Scientist: What surface does this 65-residue minibinder cover on its target, a haloacid dehalogenase-like hydrolase from Myxococcota?

The target is: MICNVPYTRLAFKEQVTLLNRVLARCTSKPDAPPPVVIFDIDGTLVDNRPRTCAILKEFAVHMERRGLPMADRLASVSPEQLVYLLTESLELLGIFQTDMVAEIEAFWRVRFFSESYLCHDIPLLGAVSFVRACYEAGATCLYLTARDFPLMGRGSFQSLRDLGFPIGIPGTQLVLKPDAGMPDEAFKRLEASKVARVGEVIAAFDNEPSNCNIFHSIYPHSDTVLLDTQHLPGAPPLTEGIAAIENFYRKINS

The starting binder is: MRFTEIERDDEVKVYQADDDPDIFIWRFSDGFTVVLILDEDRAVIISGLSLLNESEIEFVDNENL

Computed backbone of the complex, before any changes:
Amino acid sequence: MICNVPYTRLAFKEQVTLLNRVLARCTSKPDAPPPVVIFDIDGTLVDNRPRTCAILKEFAVHMERRGLPMADRLASVSPEQLVYLLTESLELLGIFQTDMVAEIEAFWRVRFFSESYLCHDIPLLGAVSFVRACYEAGATCLYLTARDFPLMGRGSFQSLRDLGFPIGIPGTQLVLKPDAGMPDEAFKRLEASKVARVGEVIAAFDNEPSNCNIFHSIYPHSDTVLLDTQHLPGAPPLTEGIAAIENFYRKINS
Amino acid sequence: MRFTEIERDDEVKVYQADDDPDIFIWRFSDGFTVVLILDEDRAVIISGLSLLNESEIEFVDNENL
């Protein structure tokens, strides 16, 4: 198994060129299927690390009330200190005790996968502007997320709308898992192939290498793009031809 | 087509199609309306309804909610 083929993040000018190419492909044509752009949400359009920070800071208050050590480590946590998996983030913060880690994880899980904390999410730099530009150019913007509908569906709709993404209007769709029990990759594989029913997929954006590989395989003529944020450990190598970018920023200052 | 209210709160009323249990409409207090299609495979939230489509839809509120 070759799982460490590296990818190199595009330089900023190359990122701008790529994003502008996608925008040029968003122009609808009378005789063609409408262009479709696929967007993942977590780690792609939004940074959810502030959501985790808010939760950990809440737990720090409980630690202080209980007289537990290391509450200050959680009380002062910043998004930059967090990695993809919570348990690894806690280890980096110096919290290793098995029962304490389990307690924090349980506290976090019921809050992280709820709509009550979505207000903490922030868009990646340039994300709102880029998705709006795709929409205004004529593309259908399809948000394909592994968030589950029962816990997060209404909140996800409102979060996207509150952040300024085009949603709830013609040329937008939000597609979520029917429940938390469906594996994320299996869901993305099943739903990715159905997007062709909506129109011509010209681009797909996701932070998980495995999802990008799936989109590239199904839509080899699309611009499939990795958002180089965070992803599940042990991810497969990124397929050659898939670009990696930092964010959606495209403004060139002269 | 007839939609019966099944849930509400301060921001939204949720309606389900009488003839299709997989189809819902969310009517937000600020006037936003979306269609939800929910089955065992996925949930899809799509654009709201045109004025003509809304005039062809009967919304039945539930006073007991």

Colleague: It covers a hydrophobic patch around the target's Phe149 and Phe157, bordered by Arg154 and Arg161, and pairs its fifth strand with the target strand carrying Leu174 and Leu176. Residues numbered above 65 are always the target's. All structures and outcomes here are computed predictions, not measurements. Each variant is compared with the reference, the best design so far.

Scientist: The binder's loop residue Glu40 grazes Pro178 and Met182, and Ser47, in the fifth strand, rests on Ile169 and Pro170. What's the verdict on Glu40Leu with Ser47His?

Colleague: Unfavourable, with much weaker predicted binding. Leu40 has no stable contact, and His47 lies against Gln173. The binder's Arg42 loses its salt bridge to Glu191, though Asp39 gains one to Lys194. This variant alone can't divide the blame between the swaps.

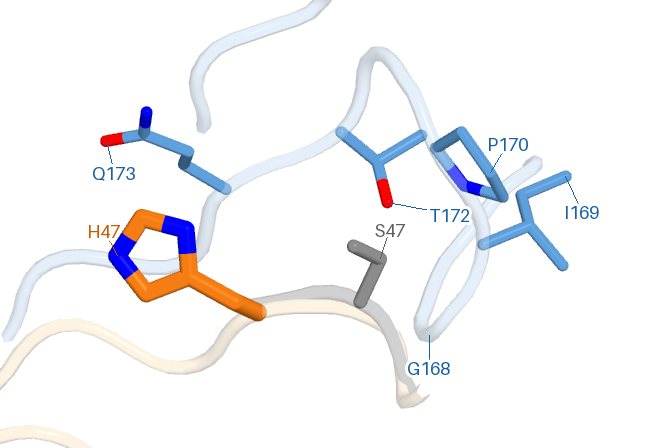
Ser47His near the target's Ile169, Pro170 and Gln173, with the old side chain gray, the new one orange and target residues blue. These views use one predicted model apiece and draw its polar contacts as dashes; the text goes by what most predictions agree on, which may be fewer bonds.

Scientist: Phe32, in the binder's fourth strand, touches Arg161 and Gly168. With Phe32Leu, would the binder hold on more firmly?

Colleague: Yes, more firmly in the prediction, so this becomes the reference. Leu32 keeps Arg161 and meets Phe157 in place of Gly168. The smaller side chain may fit better beside that ring while staying hydrophobic.

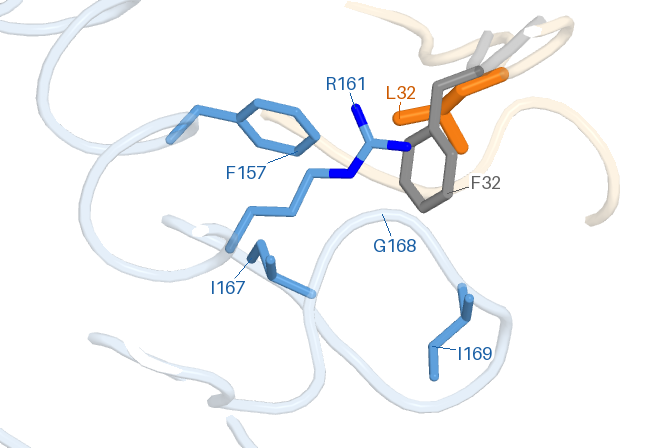
Phe32Leu with the target's Phe157, Arg161 and Gly168.

Scientist: The binder's Leu38 and Ala43 both touch Phe149, and Ala43 also contacts Leu176 and hydrogen-bonds to its backbone. Is Leu38Phe with Ala43Tyr an upgrade?

Colleague: No, it's a predicted downgrade. Phe38 leaves Phe149 and only brushes Pro178, while Tyr43 contacts both and keeps the backbone bond. The binder's Glu40 even gains salt bridges to Lys194 and Arg197. The added rings may be too bulky together, but neither swap is tested alone.

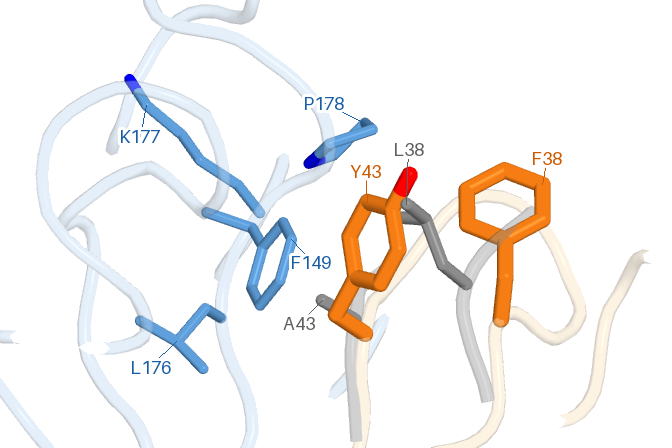
Leu38Phe and Ala43Tyr with the target's Phe149, Leu176 and Pro178.

Scientist: Arg42, in the binder's fifth strand, forms a salt bridge with Glu191 but sits near the positive Lys194. What would you expect from Arg42Gly?

Colleague: Expect stronger binding, probably, and the swap is carried forward. Gly42 only skims Pro178, and the binder shifts. Its backbone bond to Leu176 passes from Ala43 to Val44, Leu38 and Ala43 leave Phe149, and Asp39 and Glu40 pair with Lys194. Removing the positive charge and freeing the backbone may let this acidic stretch settle against the target's helix.

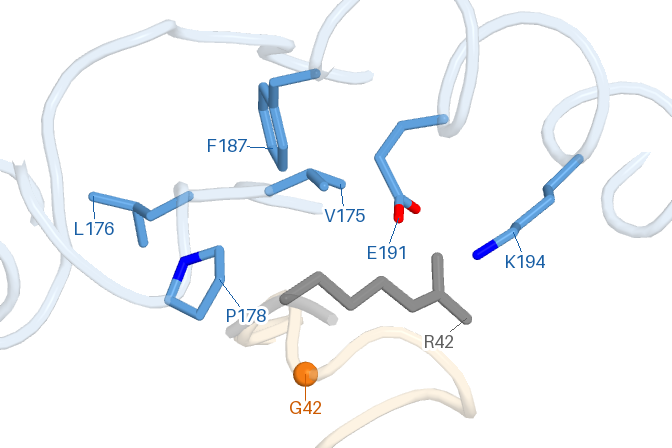
Arg42Gly with the target's Pro178, Glu191 and Lys194.

Scientist: Trp26, in the binder's third strand, spans Phe149, Arg154 and Phe157, and Glu40 now forms salt bridges with Lys194 and Arg197. Would Trp26Asn with Glu40Trp strengthen the grip?

Colleague: No, it greatly weakens the modelled grip. Neither new residue keeps a steady contact, and the binder's Phe28 comes off Phe157. Losing a broad aromatic face and losing the charge pairing could both contribute.

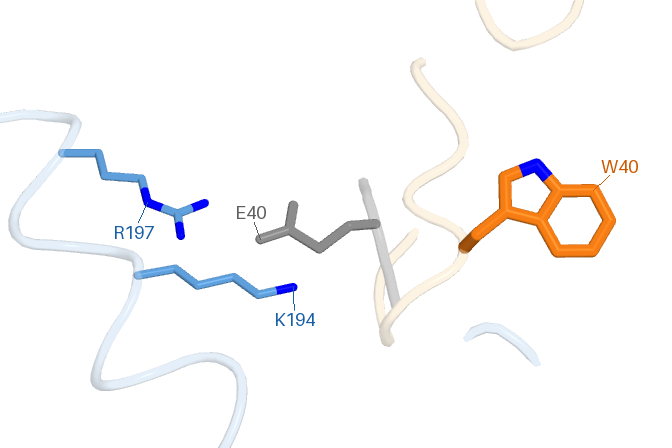
Glu40Trp with the target's Lys194 and Arg197.

Scientist: In this reference, the binder's Ser47 hydrogen-bonds to the backbone of Thr172. What's the verdict on Ser47His alone?

Colleague: Neutral. Predicted binding is about unchanged, so the reference keeps serine. His47 gives up the hydrogen bond and leans on Gln173, plausibly an even trade.

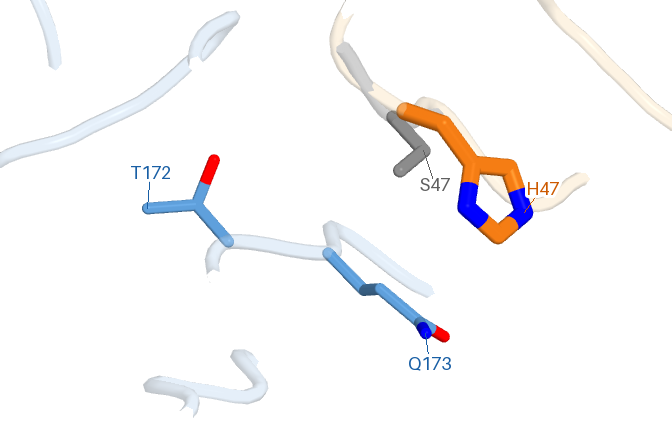
Ser47His with the target's Thr172 and Gln173.

Scientist: The binder's Asp39 pairs with Lys194, though it lies near the negative Glu191, and Glu40 pairs with Lys194 and Arg197. With Asp39His and Glu40Ser, would the binder hold more firmly?

Colleague: No, less firmly, as computed. Neither replacement engages the target steadily, although the binder's Leu38 returns to Phe149. The likely cost is the lost attraction to the target's basic side chains.

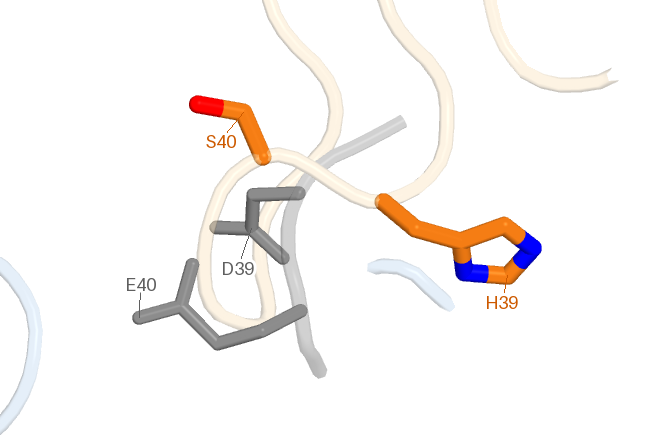
Asp39His and Glu40Ser, with the old binder laid onto the new pose and no target residue close enough to draw.

Scientist: The binder's Val44 sits against Phe149 and makes the backbone bond to Leu176. Is Val44Trp an upgrade?

Colleague: No, it's a sideways move in predicted binding, and valine stays. Trp44 preserves both interactions. There seems to be room for a large hydrophobic group, but the extra bulk finds no new partner.

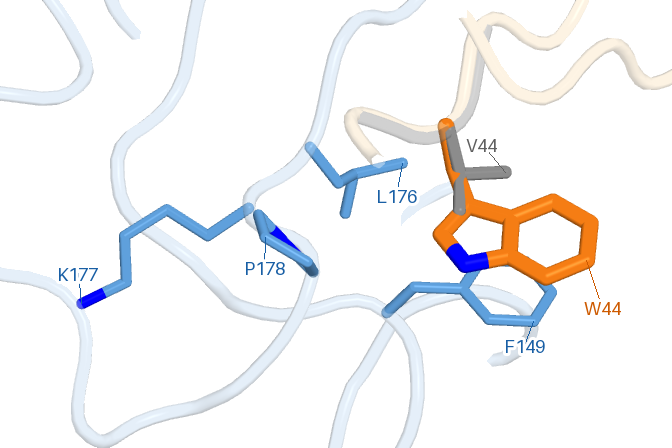
Val44Trp with the target's Phe149, Leu176 and Pro178.

Scientist: What would you expect from Glu40Ile alone, replacing the binder's link to Lys194 and Arg197?

Colleague: Expect weaker binding, likely. Ile40 makes no lasting contact, and the binder's Ile45 loses Val175. A hydrocarbon side chain can't form salt bridges, so this single swap suggests that the glutamate's charge matters in this pose.

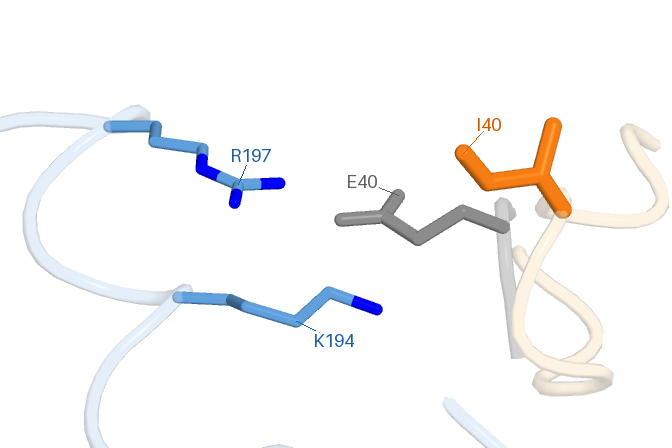
Glu40Ile with the target's Lys194 and Arg197.

Scientist: Leu36, in the binder's fourth strand, rests on Phe149. Would Leu36Thr strengthen the grip?

Colleague: No, it weakens the predicted grip. Thr36 still reaches Phe149, but the binder's Trp26 and Phe28 lose Phe157, and Val12 loses Arg154. A shorter, more polar side chain may change how the whole sheet sits on the patch.

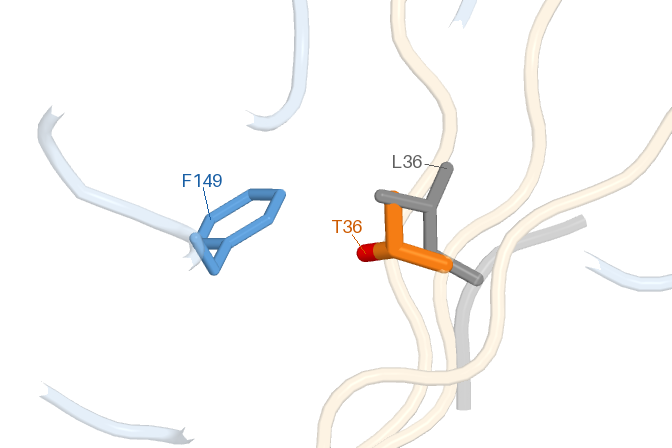
Leu36Thr with the target's Phe149.

Scientist: Ile45, in the binder's fifth strand, contacts Gln173 and Val175. What's the verdict on Ile45Val?

Colleague: Neutral, with computed binding much the same, so isoleucine remains. Val45 touches the same residues, which suggests the extra methyl group is dispensable. The binder's Asp41 loses Leu190 and Ser47 loses its bond to Thr172, at no evident cost.

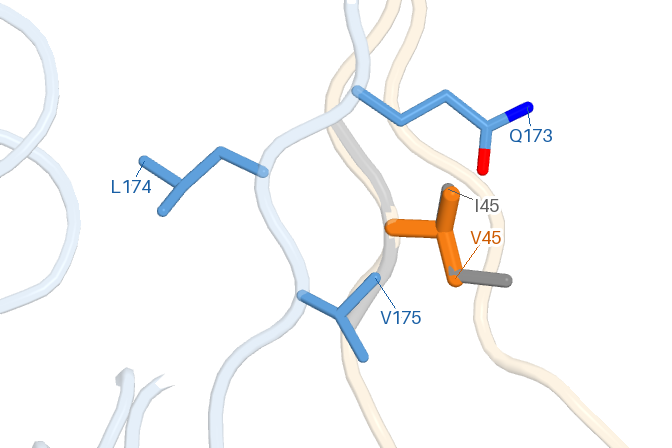
Ile45Val with the target's Gln173, Leu174 and Val175.

Scientist: The binder's Ala43 now nestles against Phe187 and Glu191. Would Ala43Gln give a firmer hold?

Colleague: No, the predicted hold is far less firm. Gln43 keeps those neighbours and adds Pro178, while the binder's Ile45 loses Val175. The contacts don't explain so large a drop, though a longer polar side chain may be hard to accommodate there.

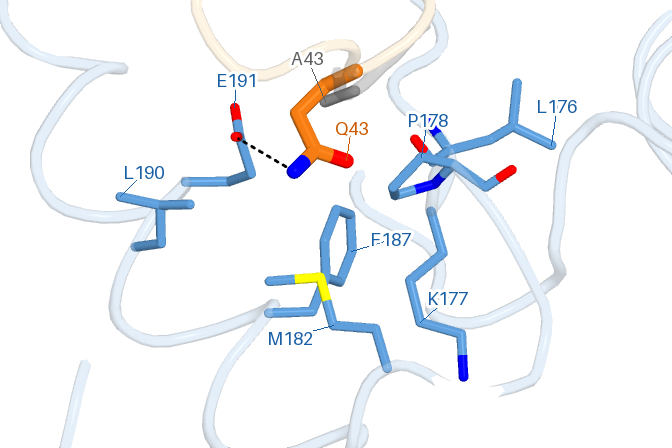
Ala43Gln with the target's Pro178, Phe187 and Glu191.

Scientist: The binder's Ser47 bonds to the backbone of Thr172, and Gly48 has only glancing contact around Ile169 and Pro170. Is Ser47His with Gly48Pro an upgrade?

Colleague: Yes, it's a predicted upgrade, and both swaps enter the reference. His47 meets Gln173 and Pro48 settles on Ile169 and Pro170, while the binder's Ser50 leaves Pro170. Since Ser47His alone is neutral, the gain probably comes from proline, by itself or with histidine. Its ring offers nonpolar surface and restrains the backbone.

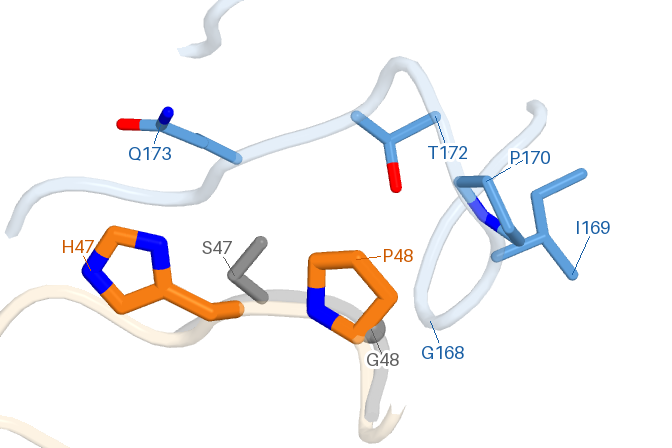
Ser47His and Gly48Pro with the target's Ile169, Pro170 and Gln173.

Scientist: Glu11, in a binder loop, forms a salt bridge with Arg154 and a hydrogen bond with Gln158. What would you expect from Glu11Asn?

Colleague: Expect roughly unchanged binding, so the swap isn't kept. Asn11 merely grazes Gln158. Exposed polar contacts often add little, and the binder's Asp9 also pairs with Arg154, which may cushion the loss.

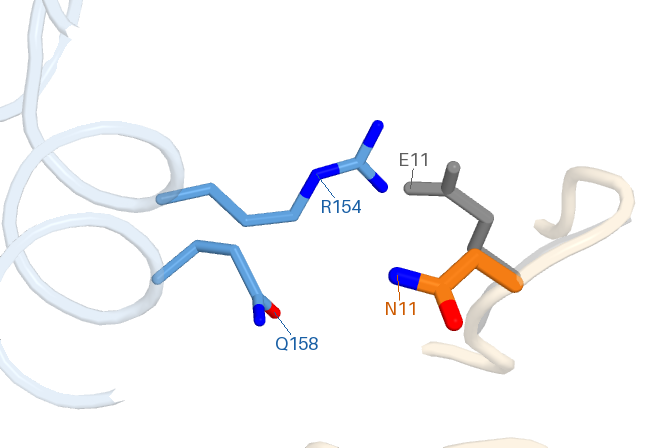
Glu11Asn with the target's Arg154 and Gln158.

Scientist: The binder's Val44 still touches Phe149 and bonds to Leu176. Would Val44Lys strengthen the grip?

Colleague: No, the modelled grip is far weaker. Lys44 lies on Val175 and the pose shifts, with the binder's Ala43 taking back the bond to Leu176 and Glu40 losing its salt bridges. A charge is probably unwelcome beside Phe149, where valine and tryptophan both fit.

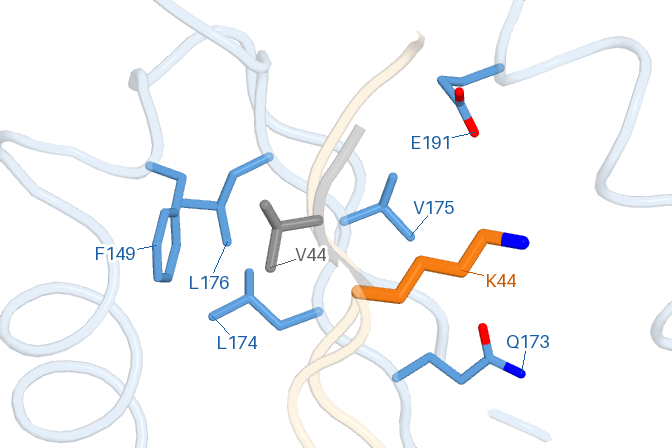
Val44Lys with the target's Phe149, Val175 and Leu176.

Scientist: With the binder's Val44 on Phe149 and Pro48 on Ile169 and Pro170, what's the verdict on Val44Glu with Pro48Glu?

Colleague: Unfavourable, with far weaker predicted binding. Glu44 loses Phe149 and the backbone bond, ending up near the negative Glu191, and Glu48 finds no steady partner. Both swaps put charge where nonpolar contact was, so either could be responsible.

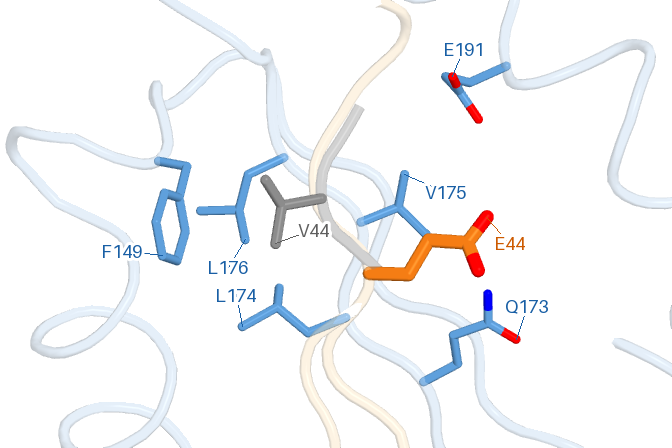
Val44Glu with the target's Phe149, Leu176 and Glu191.

Scientist: Which design comes out best overall?

Colleague: The one carrying Phe32Leu, Arg42Gly, Ser47His and Gly48Pro. It is predicted to bind far better than the start, and its interface is modelled with confidence.

Its sequence is: MRFTEIERDDEVKVYQADDDPDIFIWRFSDGLTVVLILDEDGAVIIHPLSLLNESEIEFVDNENL

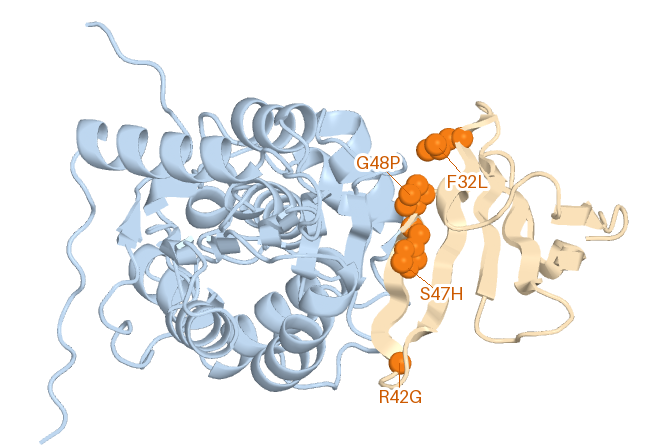
The whole final complex, with the target pale blue, the binder pale orange and side chains that differ from the start as orange spheres.

Scientist: So what does this target want from a binder?

Colleague: The predictions favour hydrophobic cover for the target's Phe149 and Phe157, supplied by the binder's Trp26, Phe28, Leu32, Val34, Leu36, Val44 and Ile46. The last two also pair their backbones with Leu176 and Leu174, and Pro48 extends the nonpolar contact to Ile169 and Pro170. Around the edge, binder acids meet the target's basic residues: Asp9 at Arg154, Asp30 at Arg161, and Asp39, Glu40 and Asp41 at Lys194, with Glu40 also reaching Arg197.

They also favour small residues at binder positions 42 and 43, and tolerate asparagine at 11, tryptophan at 44 and valine at 45. They argue against arginine at 42, glutamine at 43, threonine at 36, a charge at 44, and a hydrophobic replacement for the acid at 40.